Q: What surface does the binder cover on its target, a multidrug ABC transporter ATPase from Gammaproteobacteria, or possibly one domain of it?

Target: MDRNRRLSARLCLLLLGLASQAEAREPQPCASRLLDAVARQVGHDGWIAPSYESSGPFLAVACKPWPDDPAQTVIAMAYLDPGDTAVEGERHPHLLLAKADSRSGRLLERYDSDFEEDASVAVGSDSLWLDTARYRLSPTVRAFGVVFHSVARGASCPEAGFDNLLTLVVPAGEGKLRPVLNTYLDQWRTLKGSVCSAEPGFEQEVSHLTLELGRGRSNGFADLVITSRVSDGETENGKPLRTVKRTLRYDGERYPFEEYSDFWHRQ

Starting minibinder: MFDKRREFFRKFREAIRSGDLKKLRELLEEYLKNREWILKSAVLLTVKRKIGYVNAEIFEILYEYFGDDLIIFLLFN

Predicted complex (target, then binder):
């Protein structure tokens, strides 16, 4: 009996360890009261939180206190129009990225965009993650963003992958936010062969991007340094093959950068 | 928001659904010039998801660009 319980405990610990290896980003829950208030402002009565059982119009939410002033809450929300009854992969979700008053839920500044799902892009309950790192672009402007993770299964034998699309926004006046940078934080690309080939010789490069403030300033905003850590995808926690950097300079409207850029990839 | 990928696939689905052969060819040419972010696998998966709209004329154009890879993809994905 005691040996069987020890063996079961070791198996449970191994299963918990495997779950830890698949761990997601830190959760960013929203208070129900805040969600109710925001839902009414986007044209929905009766908020129903996303769950594995829910098929309501609210697909994903994320909330975080604004670091400079917790009387404000940063919120990201993906939701459907009431008449959108399409299946996953064919829906037309709306994205809201906003600051709200933490007590009333009144939207103070907002950015609205449409997600159109397709064969490779779909919204799930864990698709949105708020990035409130200290992107202080000027003495009066702090950026924040949302990272979008697609839950689409995609093709069986893809030649590349793009995920975790970061959108950084800044105040634009008149209760609006505007995007200044879009980039996929995670990519992989085939160098040689195919993921589906039985033949040996599949080679890939995997990139993870990080952003930090640079030392310089351009058109009133700090430069951004994008760093790619490139690996071969074969060694978990292995040393990067190389690190590739780019300095992005604000042009007065945005940081010019292609969201799908392969600046880090050899071929 | 920056929507180049979304805009391409929206137009591509619409060209297939409406049977706009000229627009379909334009979009396939755009795909060929932008393969670093318009993935072949995503284009073919989109065709499969819209297979009910693919008539003989649309299939002939798609086969011109993808050859046997189109057939293999439709059979195994």
């Amino acid at each position: 009996m005691d040996r069987n319980r020890r063996l079961s405990a070791r198996l449970c610990l191994l299963l918990l360890g495997l779950a830890s290896q698949a761990e997601a980003r830190e959760p960013q829950p929203c208070a129900s009261r805040l969600l109710d208030a925001v839902a009414r402002q986007v044209g929905h009565d009766g908020w129903i939180a996303p769950s594995y059982e829910s098929s309501g119009p609210f697909l994903a939410v994320a909330c975080k206190p604004w670091p400079d002033d917790p009387a404000q809450t940063v919120i990201a929300m993906a939701y459907l129009d009431p008449g959108d009854t399409a299946v996953e992969g064919e829906r037309h979700p709306h994205l809201l990225l906003a600051k709200a008053d933490s007590r009333s839920g009144r939207l103070l500044e907002r950015y609205d965009s449409d997600f159109e799902e397709d064969a490779s892009v779909a919204v799930g309950s864990d698709s949105l993650w708020l990035d409130t790192a200290r992107y202080r672009l000027s003495p009066t402007v702090r950026a924040f963003g949302v990272v979008f993770h697609s839950v689409a299964r995609g093709a069986s034998c893809p030649e590349a992958g793009f995920d975790n699309l970061l959108t950084l926004v800044v105040p634009a006046g008149e209760g609006k936010l505007r995007p200044v940078l879009n980039t996929y934080l995670d990519q992989w690309r085939t160098l040689k062969g195919s993921v589906c080939s039985a033949e040996p010789g599949f080679e890939q490069e995997v990139s993870h991007l990080t952003l930090e403030l640079g030392r310089g300033r351009s058109n009133g905003f700090a430069d951004l340094v994008i760093t790619s850590r490139v690996s071969d995808g074969e060694t978990e926690n292995g040393k990067p093959l190389r690190t590739v950097k780019r300095t992005l300079r604000y042009d007065g409207e945005r940081y010019p950068f292609e969201e799908y850029s392969d600046f880090w990839h050899r071929q | 928001m920056f929507d180049k990928r979304r805009e391409f696939f929206r137009k591509f689905r619409e060209a297939i659904r409406s049977g706009d052969l000229k627009k379909l060819r334009e979009l396939l040419e755009e795909y060929l010039k932008n393969r670093e972010w318009i993935l072949k696998s995503a284009v073919l998966l989109t065709v499969k998801r819209k297979i009910g709209y693919v008539n003989a004329e649309i299939f002939e154009i798609l086969y011109e660009y993808f050859g046997d890879d189109l057939i293999i993809f439709l059979l195994f994905n």

A: It covers loops and neighbouring strands, including target residues Asp114 to Ser120 and Gly154 to Phe162, where acidic side chains mix with small and aromatic ones. All structures and binding outcomes here are computed, not measured.

Q: Would the binder changes Leu39→Trp + Lys50→Arg alter binding relative to the starting design?

A: Yes, predicted binding weakens. Loop residue 39 leaves the target's Glu159, Ala160 and Phe162 for Ala119, Ser120, Gly154 and Ala155. Arg50 gains a salt bridge to target Glu116, but the binder shifts and loses backbone hydrogen bonds to Glu159 and Arg189. Tryptophan may not fit leucine's site.

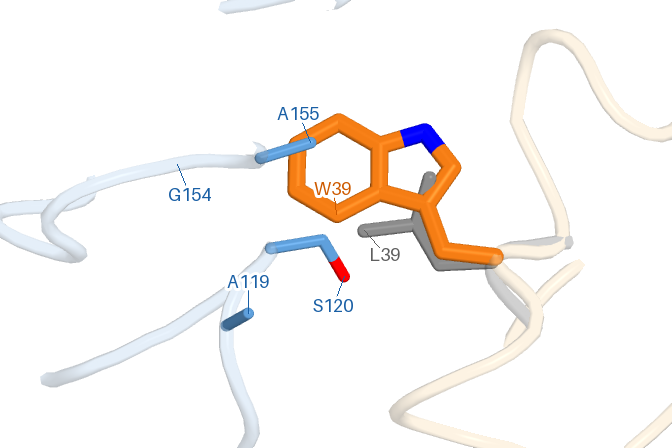
Leu39→Trp near target Ala119, Ser120, Gly154 and Ala155, with the old binder overlaid on the new pose, old side chain gray, new orange and target blue. Only one of the repeated predictions is pictured each time, with dashes for its possible hydrogen bonds; the description keeps to bonds found in a majority of the models.

Q: Would Ser41→Asn + Arg49→Gln bind less well than the running best?

A: Yes, far less well in the prediction. Both sit in helix 3, where Ser41 hydrogen-bonds to target Glu159 through backbone and side chain, and Arg49 rests against target Ala119. The variant cannot be placed reliably, so its contacts are unknown.

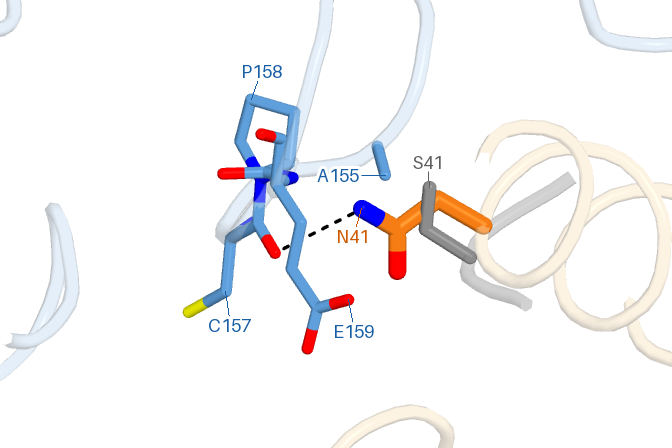
Ser41→Asn near target Cys157, Pro158 and Glu159.

Q: What happens to binding with Glu36→Tyr + Ser41→Leu?

A: It is predicted to fall sharply, again without a trustworthy pose. Loop residue Glu36 starts with a backbone hydrogen bond to target Arg189. Leucine lacks serine's hydroxyl for bonding to Glu159, a possible cause, though neither change is isolated.

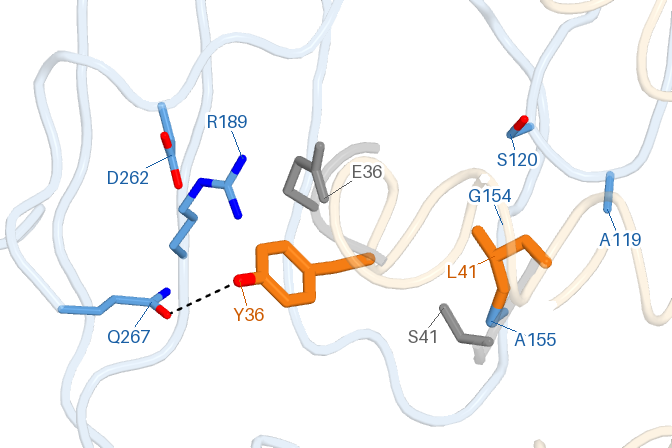
Glu36→Tyr + Ser41→Leu with target Ala119, Ser120, Ala155 and Arg189.

Q: Would Leu45→Trp + Lys50→Arg bind any differently?

A: Yes, the modelled binding is much weaker, and the placement is uncertain. In helix 3, Leu45 nestles against target Ala119, Gly154 and Ala155, while Lys50 only grazes Glu90. A bulky ring may crowd that close fit.

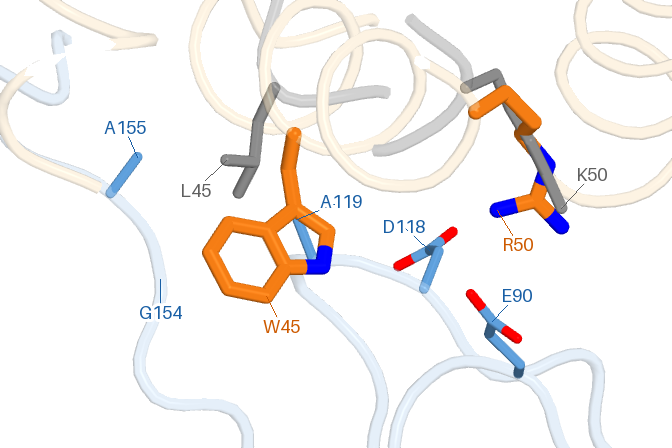
Leu45→Trp + Lys50→Arg near target Glu90, Ala119, Gly154 and Ala155.

Q: Would Ala42→Tyr bind less well?

A: No, it is expected to bind about as well. This helix 3 alanine just brushes target Ser120. Tyrosine covers Ala119, Ser120, Gly154 and Ala155 and hydrogen-bonds to Ala155's backbone. But the binder's Leu45, Phe73 and Asn77 lose contacts there, perhaps cancelling the gain. The starting design stays.

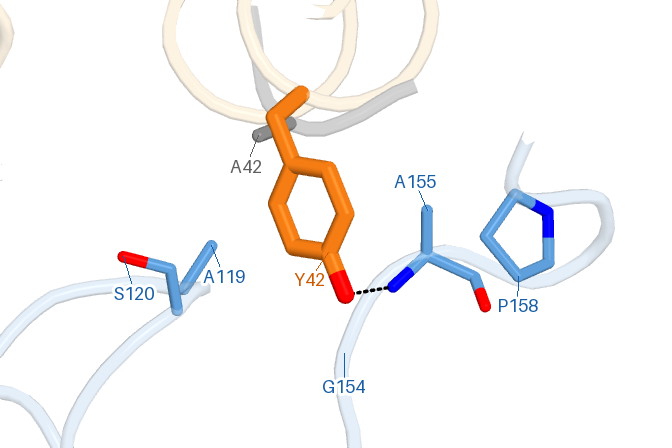
Ala42→Tyr beside target Ala119, Ser120, Gly154 and Ala155.

Q: What happens with Glu36→Tyr + Arg49→Trp?

A: Predicted binding rises, and this becomes the running best. Tyr36 keeps the backbone bond to target Arg189, while Trp49 keeps Ala119 and adds Gly89. A flat ring may suit these small residues, and removing Glu36's charge may help near an acidic surface. The credit cannot be divided.

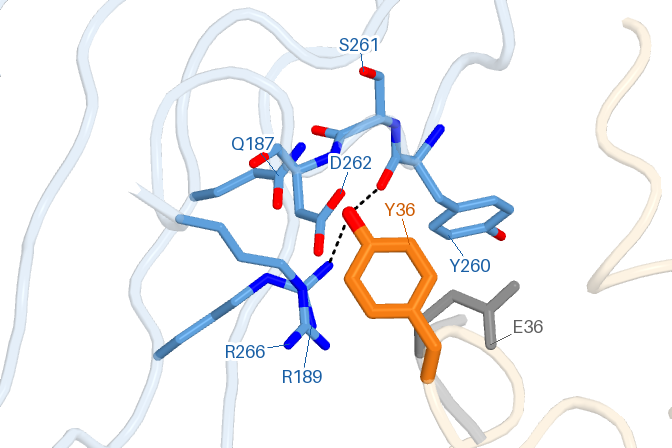
Glu36→Tyr among target Gln187, Arg189, Tyr260, Ser261 and Asp262.

Q: Would adding Ala42→Asp make a difference?

A: Yes, binding is predicted to strengthen, so it is carried forward. Aspartate turns alanine's faint touch into a hydrogen bond with target Ser120, and the binder's Tyr36 gains contacts with Phe162 and Gln187. A short acceptor seemingly suits this spot better than a ring.

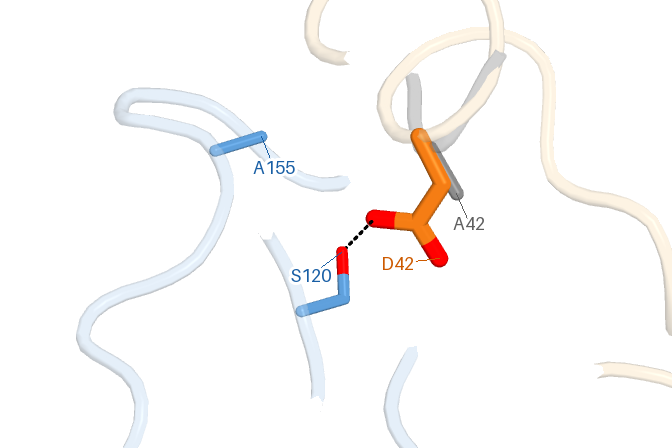
Ala42→Asp beside target Ser120 and Ala155.

Q: Would Phe2→Leu + Leu39→Tyr bind less well than the running best?

A: Yes, much less well, as modelled. Residue 2, in a loop, is marginal either way. Tyr39 keeps leucine's partners and adds a hydrogen bond to target Arg189, but the binder's Tyr36 loses Phe162 and Gln187, and its Asp42 loses Ser120. The larger ring may disturb its neighbours.

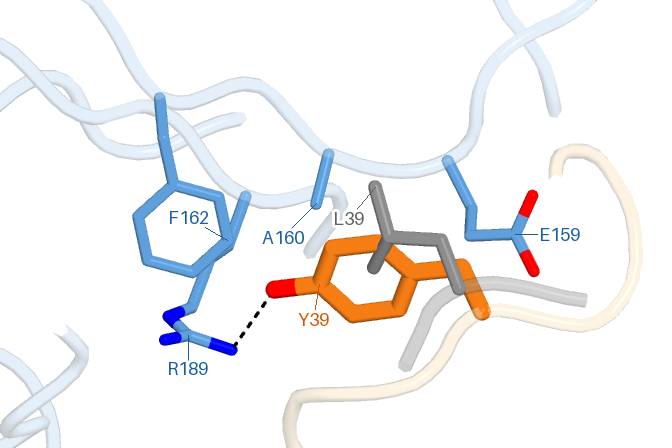
Leu39→Tyr with target Glu159, Ala160, Phe162 and Arg189.

Q: What happens with Lys4→Phe + Trp49→Phe?

A: Binding is predicted to go down. Lys4, in helix 1, lies against target Tyr260, whereas Phe4 finds no lasting partner. Phe49 keeps Ala119 but gives up Gly89 and Asp118, suggesting that the smaller ring covers too little. Either loss could matter.

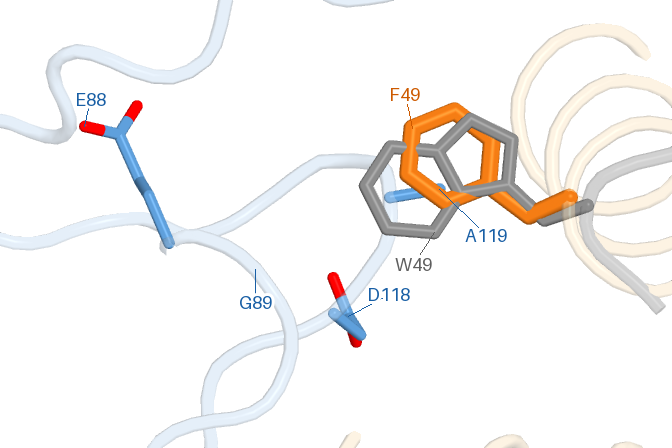
Trp49→Phe near target Glu88, Gly89, Asp118 and Ala119.

Q: Would Tyr36→His + Trp49→Arg alter binding?

A: Yes, it is computed to weaken. In the running best, Tyr36 packs against target Phe162, Arg189 and Tyr260 to Asp262, and its hydrogen-bond partners include Gln187, Ser261 and Trp264. Histidine retains only the backbone bond to Arg189 and picks up Glu258. Arg49 reaches only Ala119. Both large rings appear useful, though they change together.

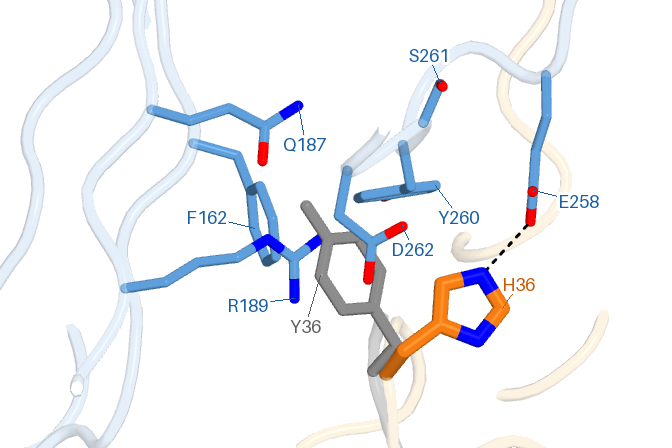
Tyr36→His near target Phe162, Gln187, Arg189 and Glu258.

Q: Would Arg13→Gln + Asp42→Tyr bind less well?

A: Yes, the predicted drop is large. Neutral glutamine cannot keep the salt bridges that Arg13, in helix 1, makes with target Glu116 and Asp118. Tyr42 trades the Ser120 hydrogen bond for packing and a bond to Ala155's backbone, while the binder's Tyr36 loses several contacts. Both changes plausibly contribute.

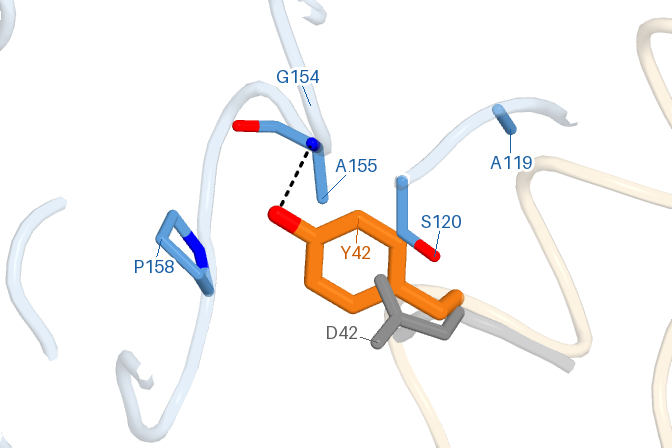
Asp42→Tyr beside target Ser120, Gly154 and Ala155.

Q: What happens with Arg35→Gln?

A: Predicted binding stays put, and the change is not kept. Either side chain at this loop position scarcely reaches target Arg189. The binder's Asp42 loses its Ser120 bond without evident cost, so that bond may not fully explain aspartate's benefit.

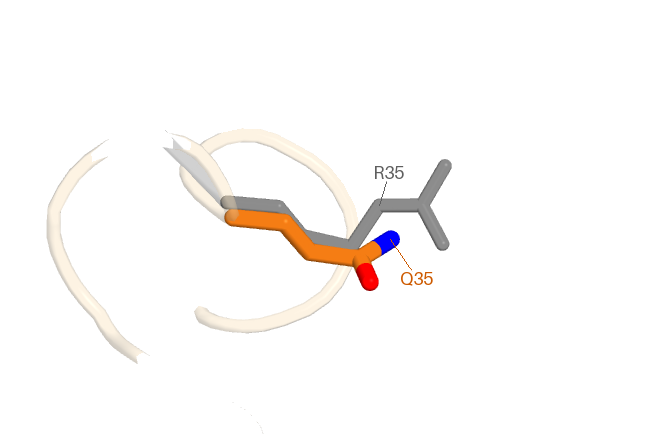
Arg35→Gln, with no target residue close enough to draw.

Q: Would Ser41→Asn alone bind differently from the running best?

A: Yes, more weakly, by prediction. Both hydrogen bonds to target Glu159 disappear, and the binder's Leu39 loses touch with it too. Asparagine is polar but larger, so serine's small size probably matters along with its hydroxyl.

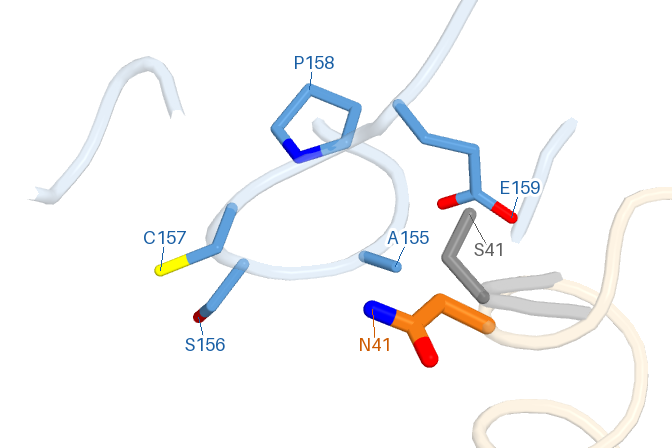
Ser41→Asn near target Ala155, Ser156, Cys157 and Glu159.

Q: Would Phe2→Ile + Asn77→Asp bind less well?

A: No, it is predicted to bind better and becomes the running best. Residue 2 remains peripheral. At the binder's tail, Asn77 only skims target Ser156 and Cys157, whereas Asp77 sits against Ser156 and hydrogen-bonds to its backbone. The binder's Arg6 also gains a salt bridge to Asp114. Aspartate may anchor the tail, but it is not tested alone.

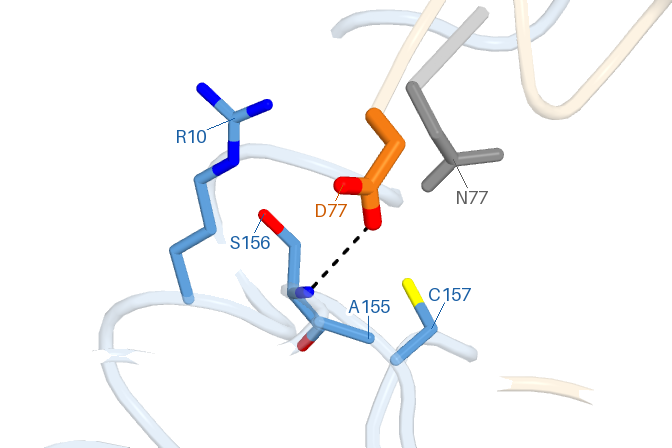
Asn77→Asp near target Ala155, Ser156 and Cys157.

Q: What happens with Phe9→Met?

A: Binding is expected to stay level, so the change is left out. Both side chains sit in helix 1 at the fringe of target Asp118. The binder's Arg6 loses its Asp114 salt bridge while its Met1 and Asp3 gain contacts, perhaps an even trade.

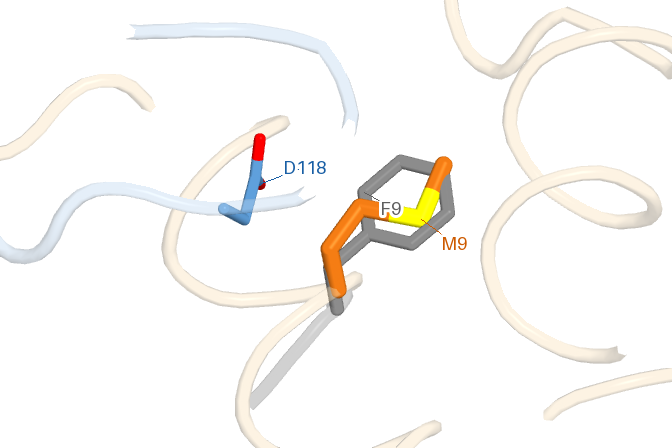
Phe9→Met near target Asp118.

Q: Which design is best overall?

A: The one carrying Phe2→Ile + Glu36→Tyr + Ala42→Asp + Arg49→Trp + Asn77→Asp. It is predicted to bind far better than the start, with a confidently modelled interface.

Its sequence: MIDKRREFFRKFREAIRSGDLKKLRELLEEYLKNRYWILKSDVLLTVKWKIGYVNAEIFEILYEYFGDDLIIFLLFD

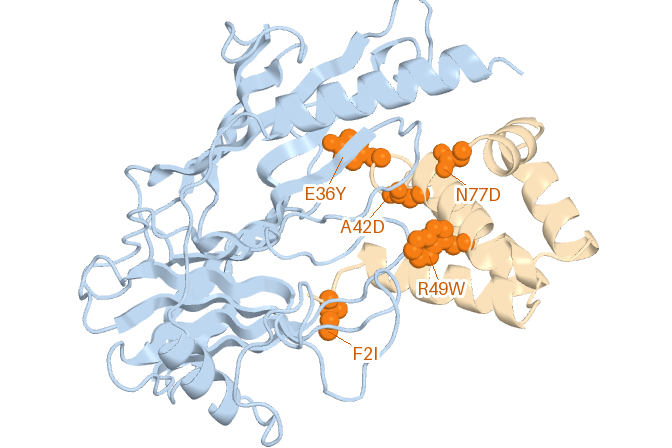
The final complex, target pale blue and binder pale orange, with side chains that differ from the start as orange spheres.

Q: What does this target want from a binder?

A: The predictions favor small, polar Ser41 against target Glu159, flanked by Leu39 and Leu45 for close packing. They favor large aromatics at binder positions 36 and 49: tyrosine near target Phe162, Gln187 and Arg189, and tryptophan over Gly89, Asp118 and Ala119. Aspartates at binder positions 42 and 77 offer hydrogen bonds to target Ser120 and Ser156, while helix 1 arginines, including Arg13, pair with the acidic Asp114, Glu116 and Asp118. Binder positions 9 and 35 tolerate the changes tried.

The clearest thing to avoid is enlarging Ser41. On the less certain evidence of paired changes, the predictions also disfavor aromatics at 39 or 45, smaller rings at 36 or 49, and removing Arg13's charge.